Interviewer: How does a binder grip a site where greasy and aromatic side chains lie among acids and an exposed chain end? The target is a bacterial Rrf2 family transcriptional regulator.

Target sequence: MINSRLAVAIHILSLISTDERASSDMIAGSVNTNPVVVRRTISQLKKAGILTSRAGVPGASLKKDPSEITLLEVYRAVQNKEELFAVHDNPNPDCPVGKNIQRALDETFGSVQRAMENELASKSLYDVMNHLFC

Starting minibinder: SLAAEVVALIDYVLARADSKYIRMVLEKIKKHVRKGSAESNEKVIMNRRLLANAARKEKNPRMKRLLNRAVRMIKRYLRENYRKHGQKFND

In silico complex, binder last:
């Protein structure tokens, strides 16, 4: 259930971790996306307390060490909640089958969501960066 | 050898470093320097850059000097090890 938003965020964080002076344009070139997407993702990561600005210096830097940044907090910073589960939220409540299916789906997706979040919480940005070169 | 010099300096820094993160990065560099393969060079490059960033943020002047010395010695190792494997080293 990892989408392109999470992958892009991890790529941006990895670049910033190894080159604090990387500009939005340099990052956009590496990720092969436009600078607007990069700037929006950086803004989301700043709001989440993962990135910070440095006074008088272009770019962003990590607010904490790569080993302290969990994939879960990155996911939560950039995930659009509506996009992930919006389709299943509102079955017809006047249908008896719809009510029962909604509860069963909520329980099942809740279990899947918790399992995913537990796995993301167990892994750090540093872990991912080291897997790329193992 | 430069590999042996790097490992010795890393061990000296490890004996004095309190940061869990810095210790983790140094251990990874040591592991891959000991391997010495062309494939391990990418791990050494990445972790050297992380170590350099940590050195920049380091507030203890003695530790900062040690970390910067390690970063420089690792760079020298990388230049030699890339040459040994017929690769181009880009800083």
């Amino acid at each position: 259930m990892i989408n392109s938003r999470l992958a892009v965020a991890i790529h941006i964080l990895s670049l910033i971790s190894t080159d604090e002076r990387a500009s939005s344009d340099m990052i956009a070139g590496s990720v092969n996306t436009n600078p607007v997407v990069v700037r929006r993702t950086i803004s989301q990561l700043k709001k989440a307390g993962i990135l910070t600005s440095r006074a008088g210096v272009p770019g962003a830097s990590l607010k904490k060490d790569p080993s302290e940044i969990t994939l879960l907090e990155v996911y939560r910073a950039v995930q659009n909640k509506e996009e992930l589960f919006a389709v299943h939220d509102n079955p017809n409540p006047d249908c008896p089958v719809g009510k029962n299916i909604q509860r069963a789906l909520d329980e099942t997706f809740g279990s899947v969501q918790r399992a995913m979040e537990n796995e993301l919480a167990s892994k750090s940005l540093y872990d991912v960066m080291n897997h790329l070169f193992c | 050898s430069l590999a042996a010099e790097v490992v010795a300096l890393i061990d000296y820094v490890l004996a004095r470093a309190d940061s869990k993160y810095i210790r983790m990065v140094l251990e990874k560099i040591k592991k891959h320097v000991r391997k010495g393969s062309a494939e391990s060079n990418e791990k050494v490059i990445m972790n050297r850059r992380l170590l350099a960033n940590a050195a920049r943020k380091e507030k203890n002047p003695r530790m900062k000097r040690l970390l910067n010395r390690a970063v420089r010695m690792i760079k020298r190792y990388l230049r030699e090890n890339y040459r040994k494997h017929g690769q181009k080293f880009n800083d």

Designer: It has to cover the nonpolar surface while finding partners for the polar groups. Every structure and binding effect here is computed, not measured.

Interviewer: Binder N47, on helix 3, hydrogen-bonds to target Y126. What would you expect N47F to do to binding?

Designer: Probably nothing, so the start remains the running best. F47 meets target F133 and the binder shifts, gaining some contacts and losing others, which may cancel out.

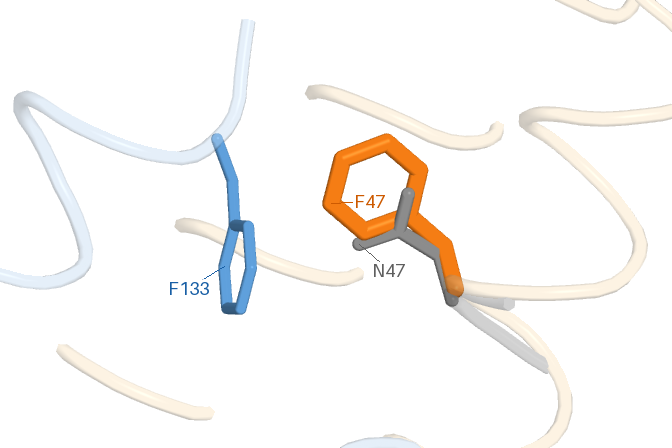
N47F beside target F133, with the old side chain gray, the new one orange and target residues blue. Only one of the repeated predictions is pictured each time, with dashes for its possible hydrogen bonds; the text goes by what most predictions agree on, which may be fewer bonds.

Interviewer: Binder V25, on helix 2, rests against target Y126. How does V25A compare with the running best?

Designer: It is predicted to fall far short. No reliable placement emerges, perhaps because alanine leaves a gap in the packing.

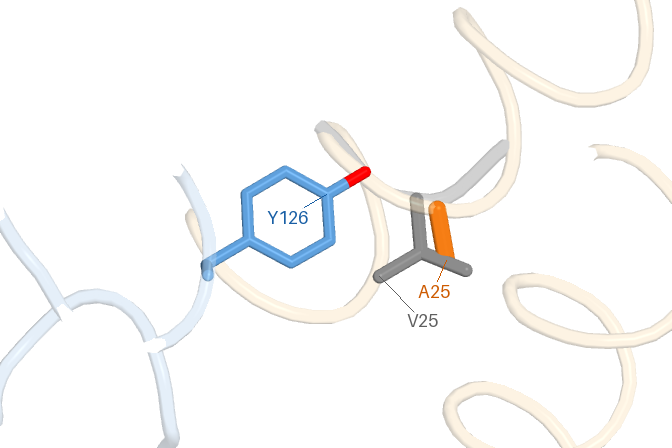
V25A on the earlier design's pose, with target Y126.

Interviewer: Binder Y21, on helix 2, touches target D65 and P66, while L50, on helix 3, touches target S17, Y126 and M129. Does Y21F with L50Y outperform the running best?

Designer: No, it underperforms badly in the prediction. The complex is uncertain, and neither mutation can be blamed alone.

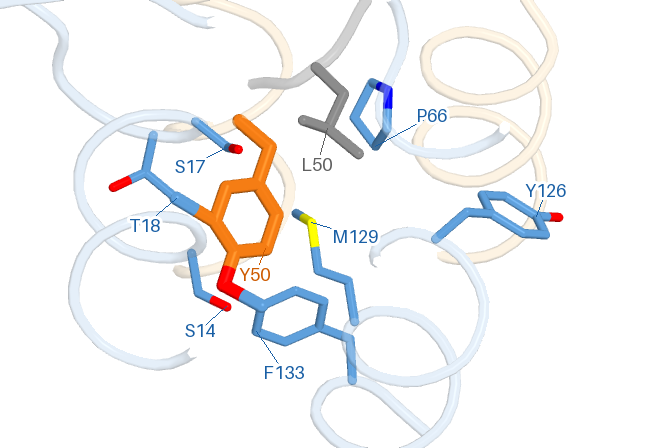
L50Y among target residues including S17, Y126 and M129.

Interviewer: Consider N47S, at the asparagine that bonds to target Y126. Does it raise, lower or preserve binding?

Designer: It lowers predicted binding, with no clear pose. Serine may be too short to keep that bond and too small to compensate through packing.

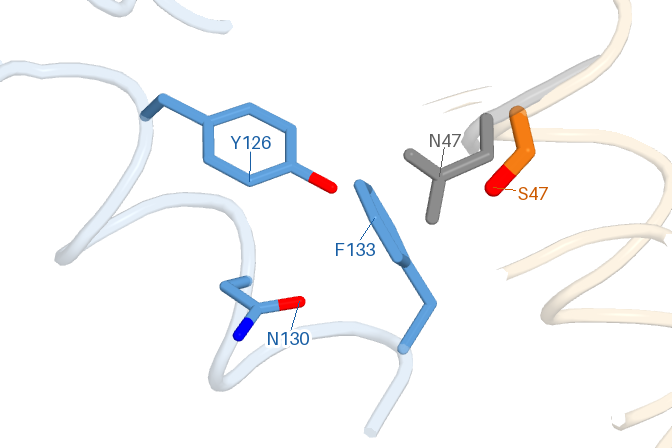
N47S with target Y126, N130 and F133.

Interviewer: Binder R49, on helix 3, lies against target T18. What does R49I do to affinity?

Designer: Computed affinity holds steady, and arginine stays. Isoleucine also touches target T18, so that contact apparently needs no charge.

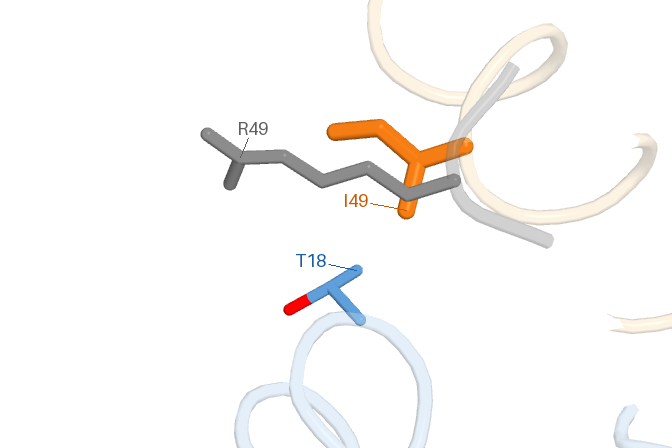
R49I beside target T18.

Interviewer: What's the likely effect of N47L, again replacing the hydrogen-bond partner of target Y126?

Designer: Likely a gain, and this becomes the running best. L47 settles on target F133 and the pose shifts. Binder K20, Y21 and M24 gain target Y126, M129 and N130 respectively, while binder M24, V25 and M46 leave target S67, Y126 and M129. A nonpolar side chain seems to suit this spot, though the contacts don't explain why leucine beats phenylalanine.

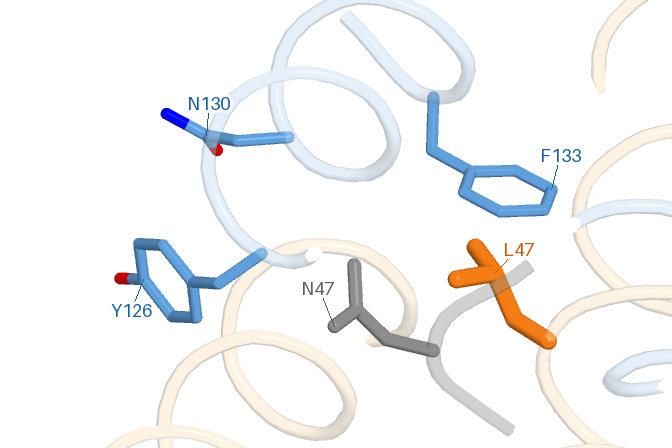
N47L with target Y126, N130 and F133.

Interviewer: Binder K28, on helix 2, now hydrogen-bonds to target N130 and leans on F133. What would you expect from K28A?

Designer: Probably weaker binding. Alanine only grazes target Y126, and the contacts just gained disappear. Lysine's reach and polar tip may hold helix 2 in place.

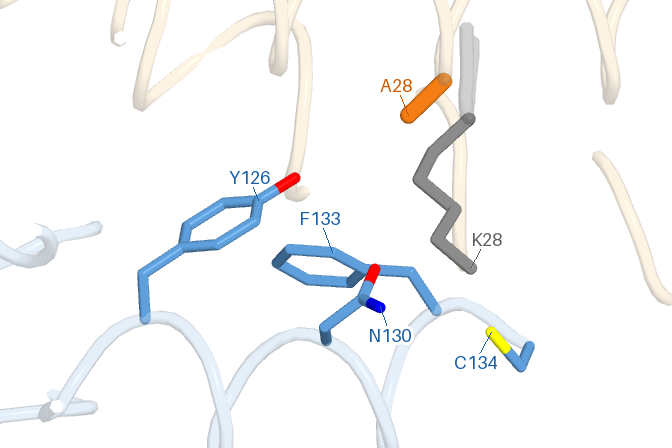
K28A with target Y126, N130, F133 and C134.

Interviewer: Binder A4, on helix 1, has no lasting target contact. How does A4E compare?

Designer: It closely matches the running best in predicted affinity and isn't kept. Glutamate makes no lasting contact either, presumably being too far away.

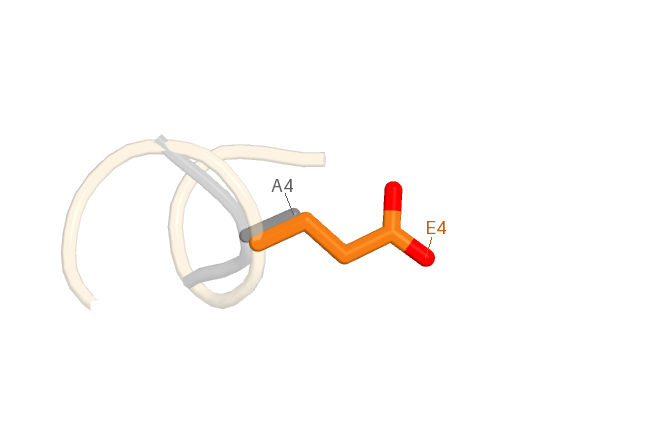
A4E, with no target residue near enough to draw.

Interviewer: Binder L50 now touches target S17, T18, M129 and F133. Does L50F outperform the running best?

Designer: No, it is predicted to bind far worse, and its placement is unresolved. The rigid ring may fit poorly in this design's arrangement.

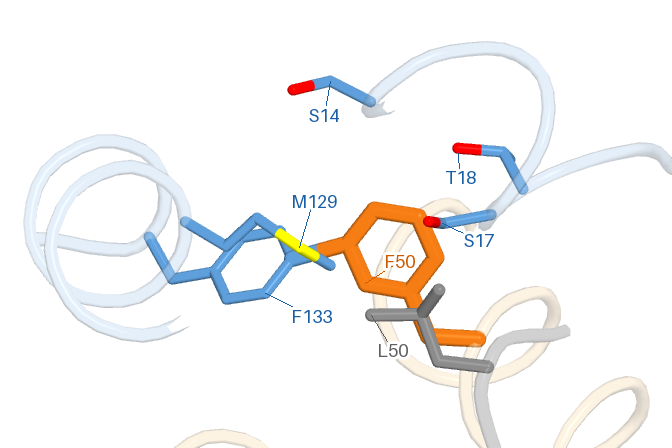
L50F with target S14, S17, T18, M129 and F133.

Interviewer: Binder Y21 touches target D65, P66, Y126 and M129, while I45, on helix 3, has no stable target contact. Does Y21T with I45F raise, lower or preserve binding?

Designer: It raises modelled binding, and both mutations carry forward. T21 hydrogen-bonds to target D65 and still touches P66, F45 stays off the interface, and binder R49 gains a salt bridge to target D19. The new polar pairings may help, but neither mutation can take sole credit.

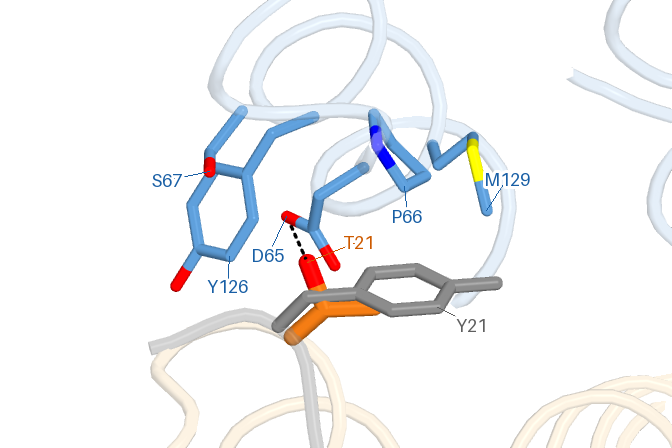
Y21T with target D65, P66, S67, Y126 and M129.

Interviewer: Binder M24, on helix 2, nestles against target Y126, M129 and N130. What does M24E do to affinity?

Designer: It sharply lowers predicted affinity, leaving no dependable pose. Burying a charge against this largely nonpolar patch is probably costly.

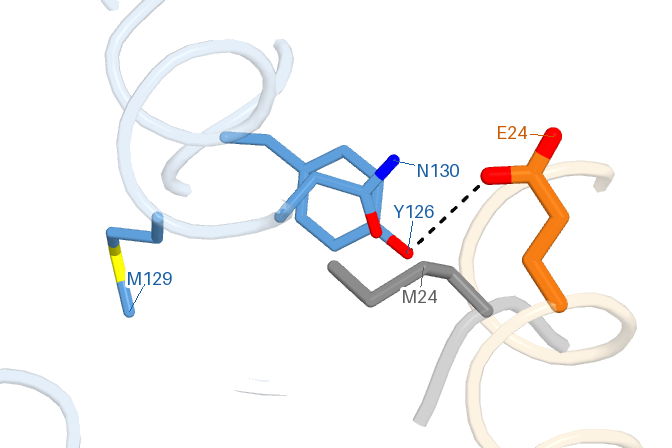
M24E with target Y126, M129 and N130.

Interviewer: Binder M24 covers that patch, and K28 bonds to target N130's side chain and backbone while touching F133. What's the likely effect of M24W with K28S?

Designer: Likely a large loss, with no convincing complex. Tryptophan may crowd the patch, serine may be too short for lysine's bonds, or both.

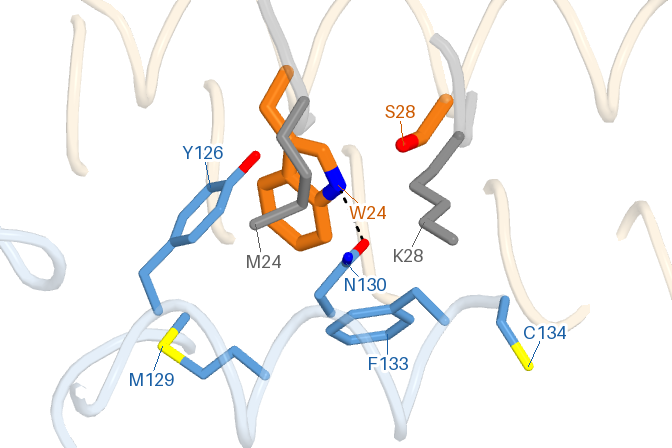
M24W and K28S with target Y126, M129, N130, F133 and C134.

Interviewer: Binder K43, on helix 3, hydrogen-bonds to the backbone of C134, the target's last residue. What would you expect K43Q to do?

Designer: Probably weaken binding. Glutamine only brushes target L132, F133 and C134. Binder K28 and K31 gain backbone bonds to that tail, while binder H32 loses its bond to target F133. The chain's negative end may prefer lysine's positive charge.

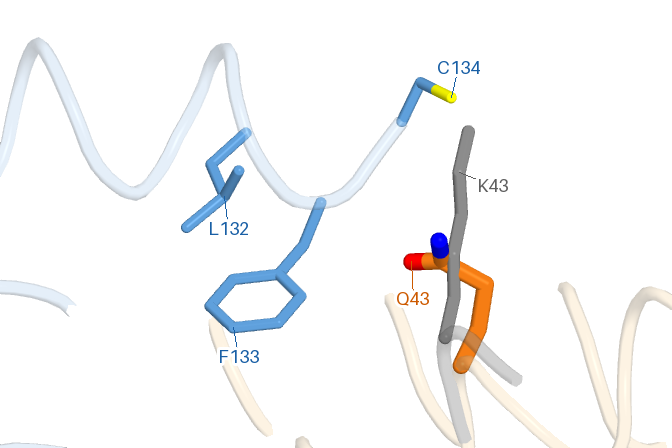
K43Q with target L132, F133 and C134.

Interviewer: Binder L50 still touches target S17, T18, M129 and F133. How does L50Y alone compare with the running best?

Designer: It is predicted to outperform it, and takes its place. Y50 keeps target S17 and M129 and trades T18 and F133 for P66. Since phenylalanine fares badly here, as does tyrosine paired with Y21F, the surroundings probably matter. The smaller binder T21 may leave room for a ring near target P66, though positions 45 and 47 also differ among these designs.

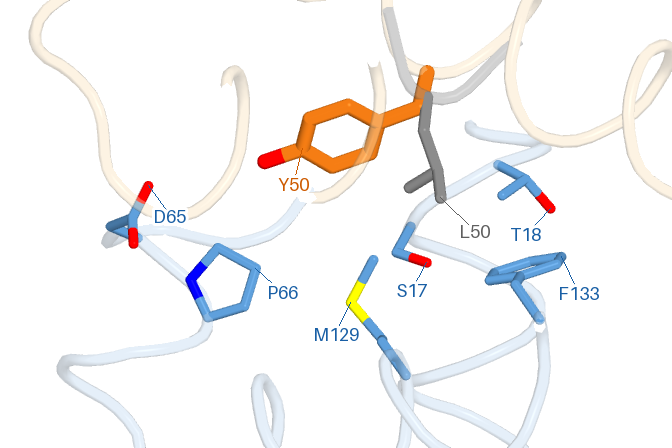
L50Y with target S17, T18, D65, P66, M129 and F133.

Interviewer: With binder Y50 against target S17, P66 and M129, does Y50S outperform the running best?

Designer: No, computed binding is far weaker. Serine bonds to the backbone of target S17, and binder K57 to that of target L62, but these apparently cannot replace the ring's packing.

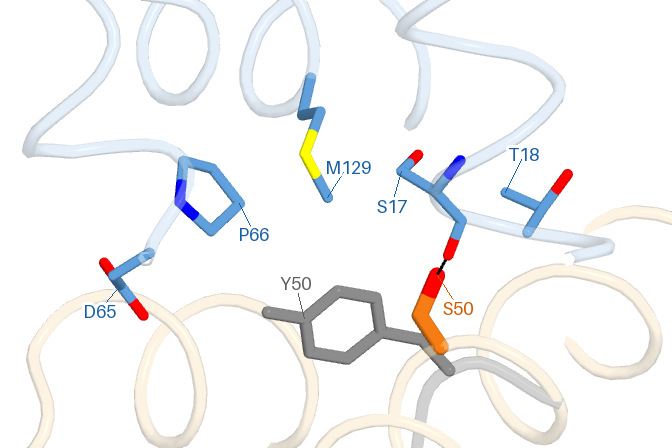
Y50S with target S17, T18, D65, P66 and M129.

Interviewer: Binder K28 holds target N130 and F133, and R49 pairs with target D19. Does K28F with R49E raise, lower or preserve binding?

Designer: It greatly lowers predicted binding, and the pose is uncertain. Phenylalanine cannot make lysine's hydrogen bonds, and glutamate may repel target D19. Either could contribute.

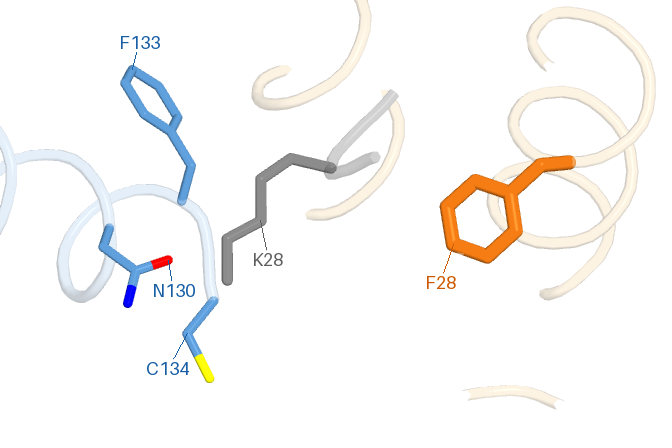
K28F on the earlier design's pose, with target N130, F133 and C134.

Interviewer: What does K28L do to affinity, replacing the same lysine at target N130 and F133?

Designer: Expected affinity drops steeply, with no trustworthy placement. Together with K28A, this suggests that a nonpolar side chain cannot stand in for lysine's charged, hydrogen-bonding tip.

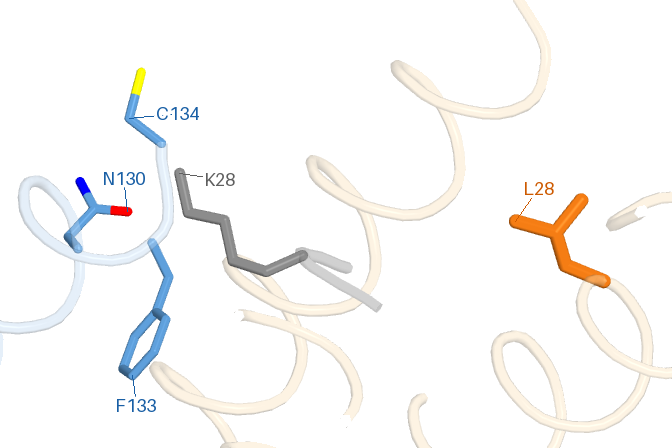
K28L on the earlier design's pose, with target N130, F133 and C134.

Interviewer: Which design is best overall?

Designer: The one carrying Y21T, I45F, N47L and L50Y. It is predicted to bind far better than the start, with a confidently modelled interface.

Final sequence: SLAAEVVALIDYVLARADSKTIRMVLEKIKKHVRKGSAESNEKVFMLRRYLANAARKEKNPRMKRLLNRAVRMIKRYLRENYRKHGQKFND

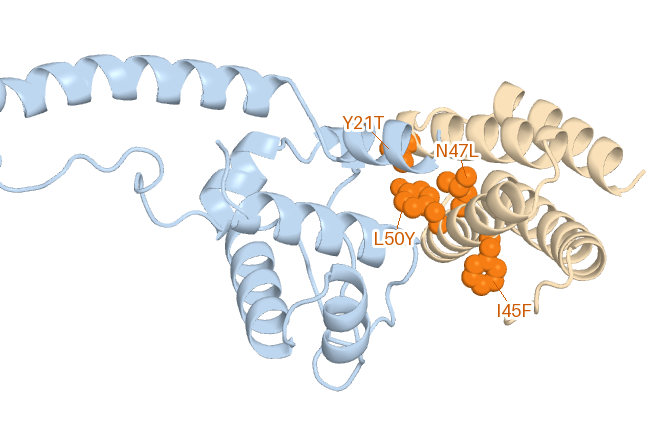
The final complex, with the target pale blue, the binder pale orange and side chains that differ from the start as orange spheres.

Interviewer: What does this target want from a binder?

Designer: The predictions favor a nonpolar center built from helices 2 and 3. That means methionine at binder position 24 against target Y126 and M129, leucine at 47 against target F133, and tyrosine at 50 reaching target P66, at least alongside the other retained mutations.

Around that center, they favor lysine at 28 for target N130 and at 43 for the target's chain end. The best design also meets target D65 with binder T21, target D19 with binder R49, and target E20 with binder R56 and K57.

They argue against shrinking binder V25, putting an acid at 24, using serine at 47 or 50, or removing the charge at 28 or 43. A ring at 50 needs to be judged together with its neighbors.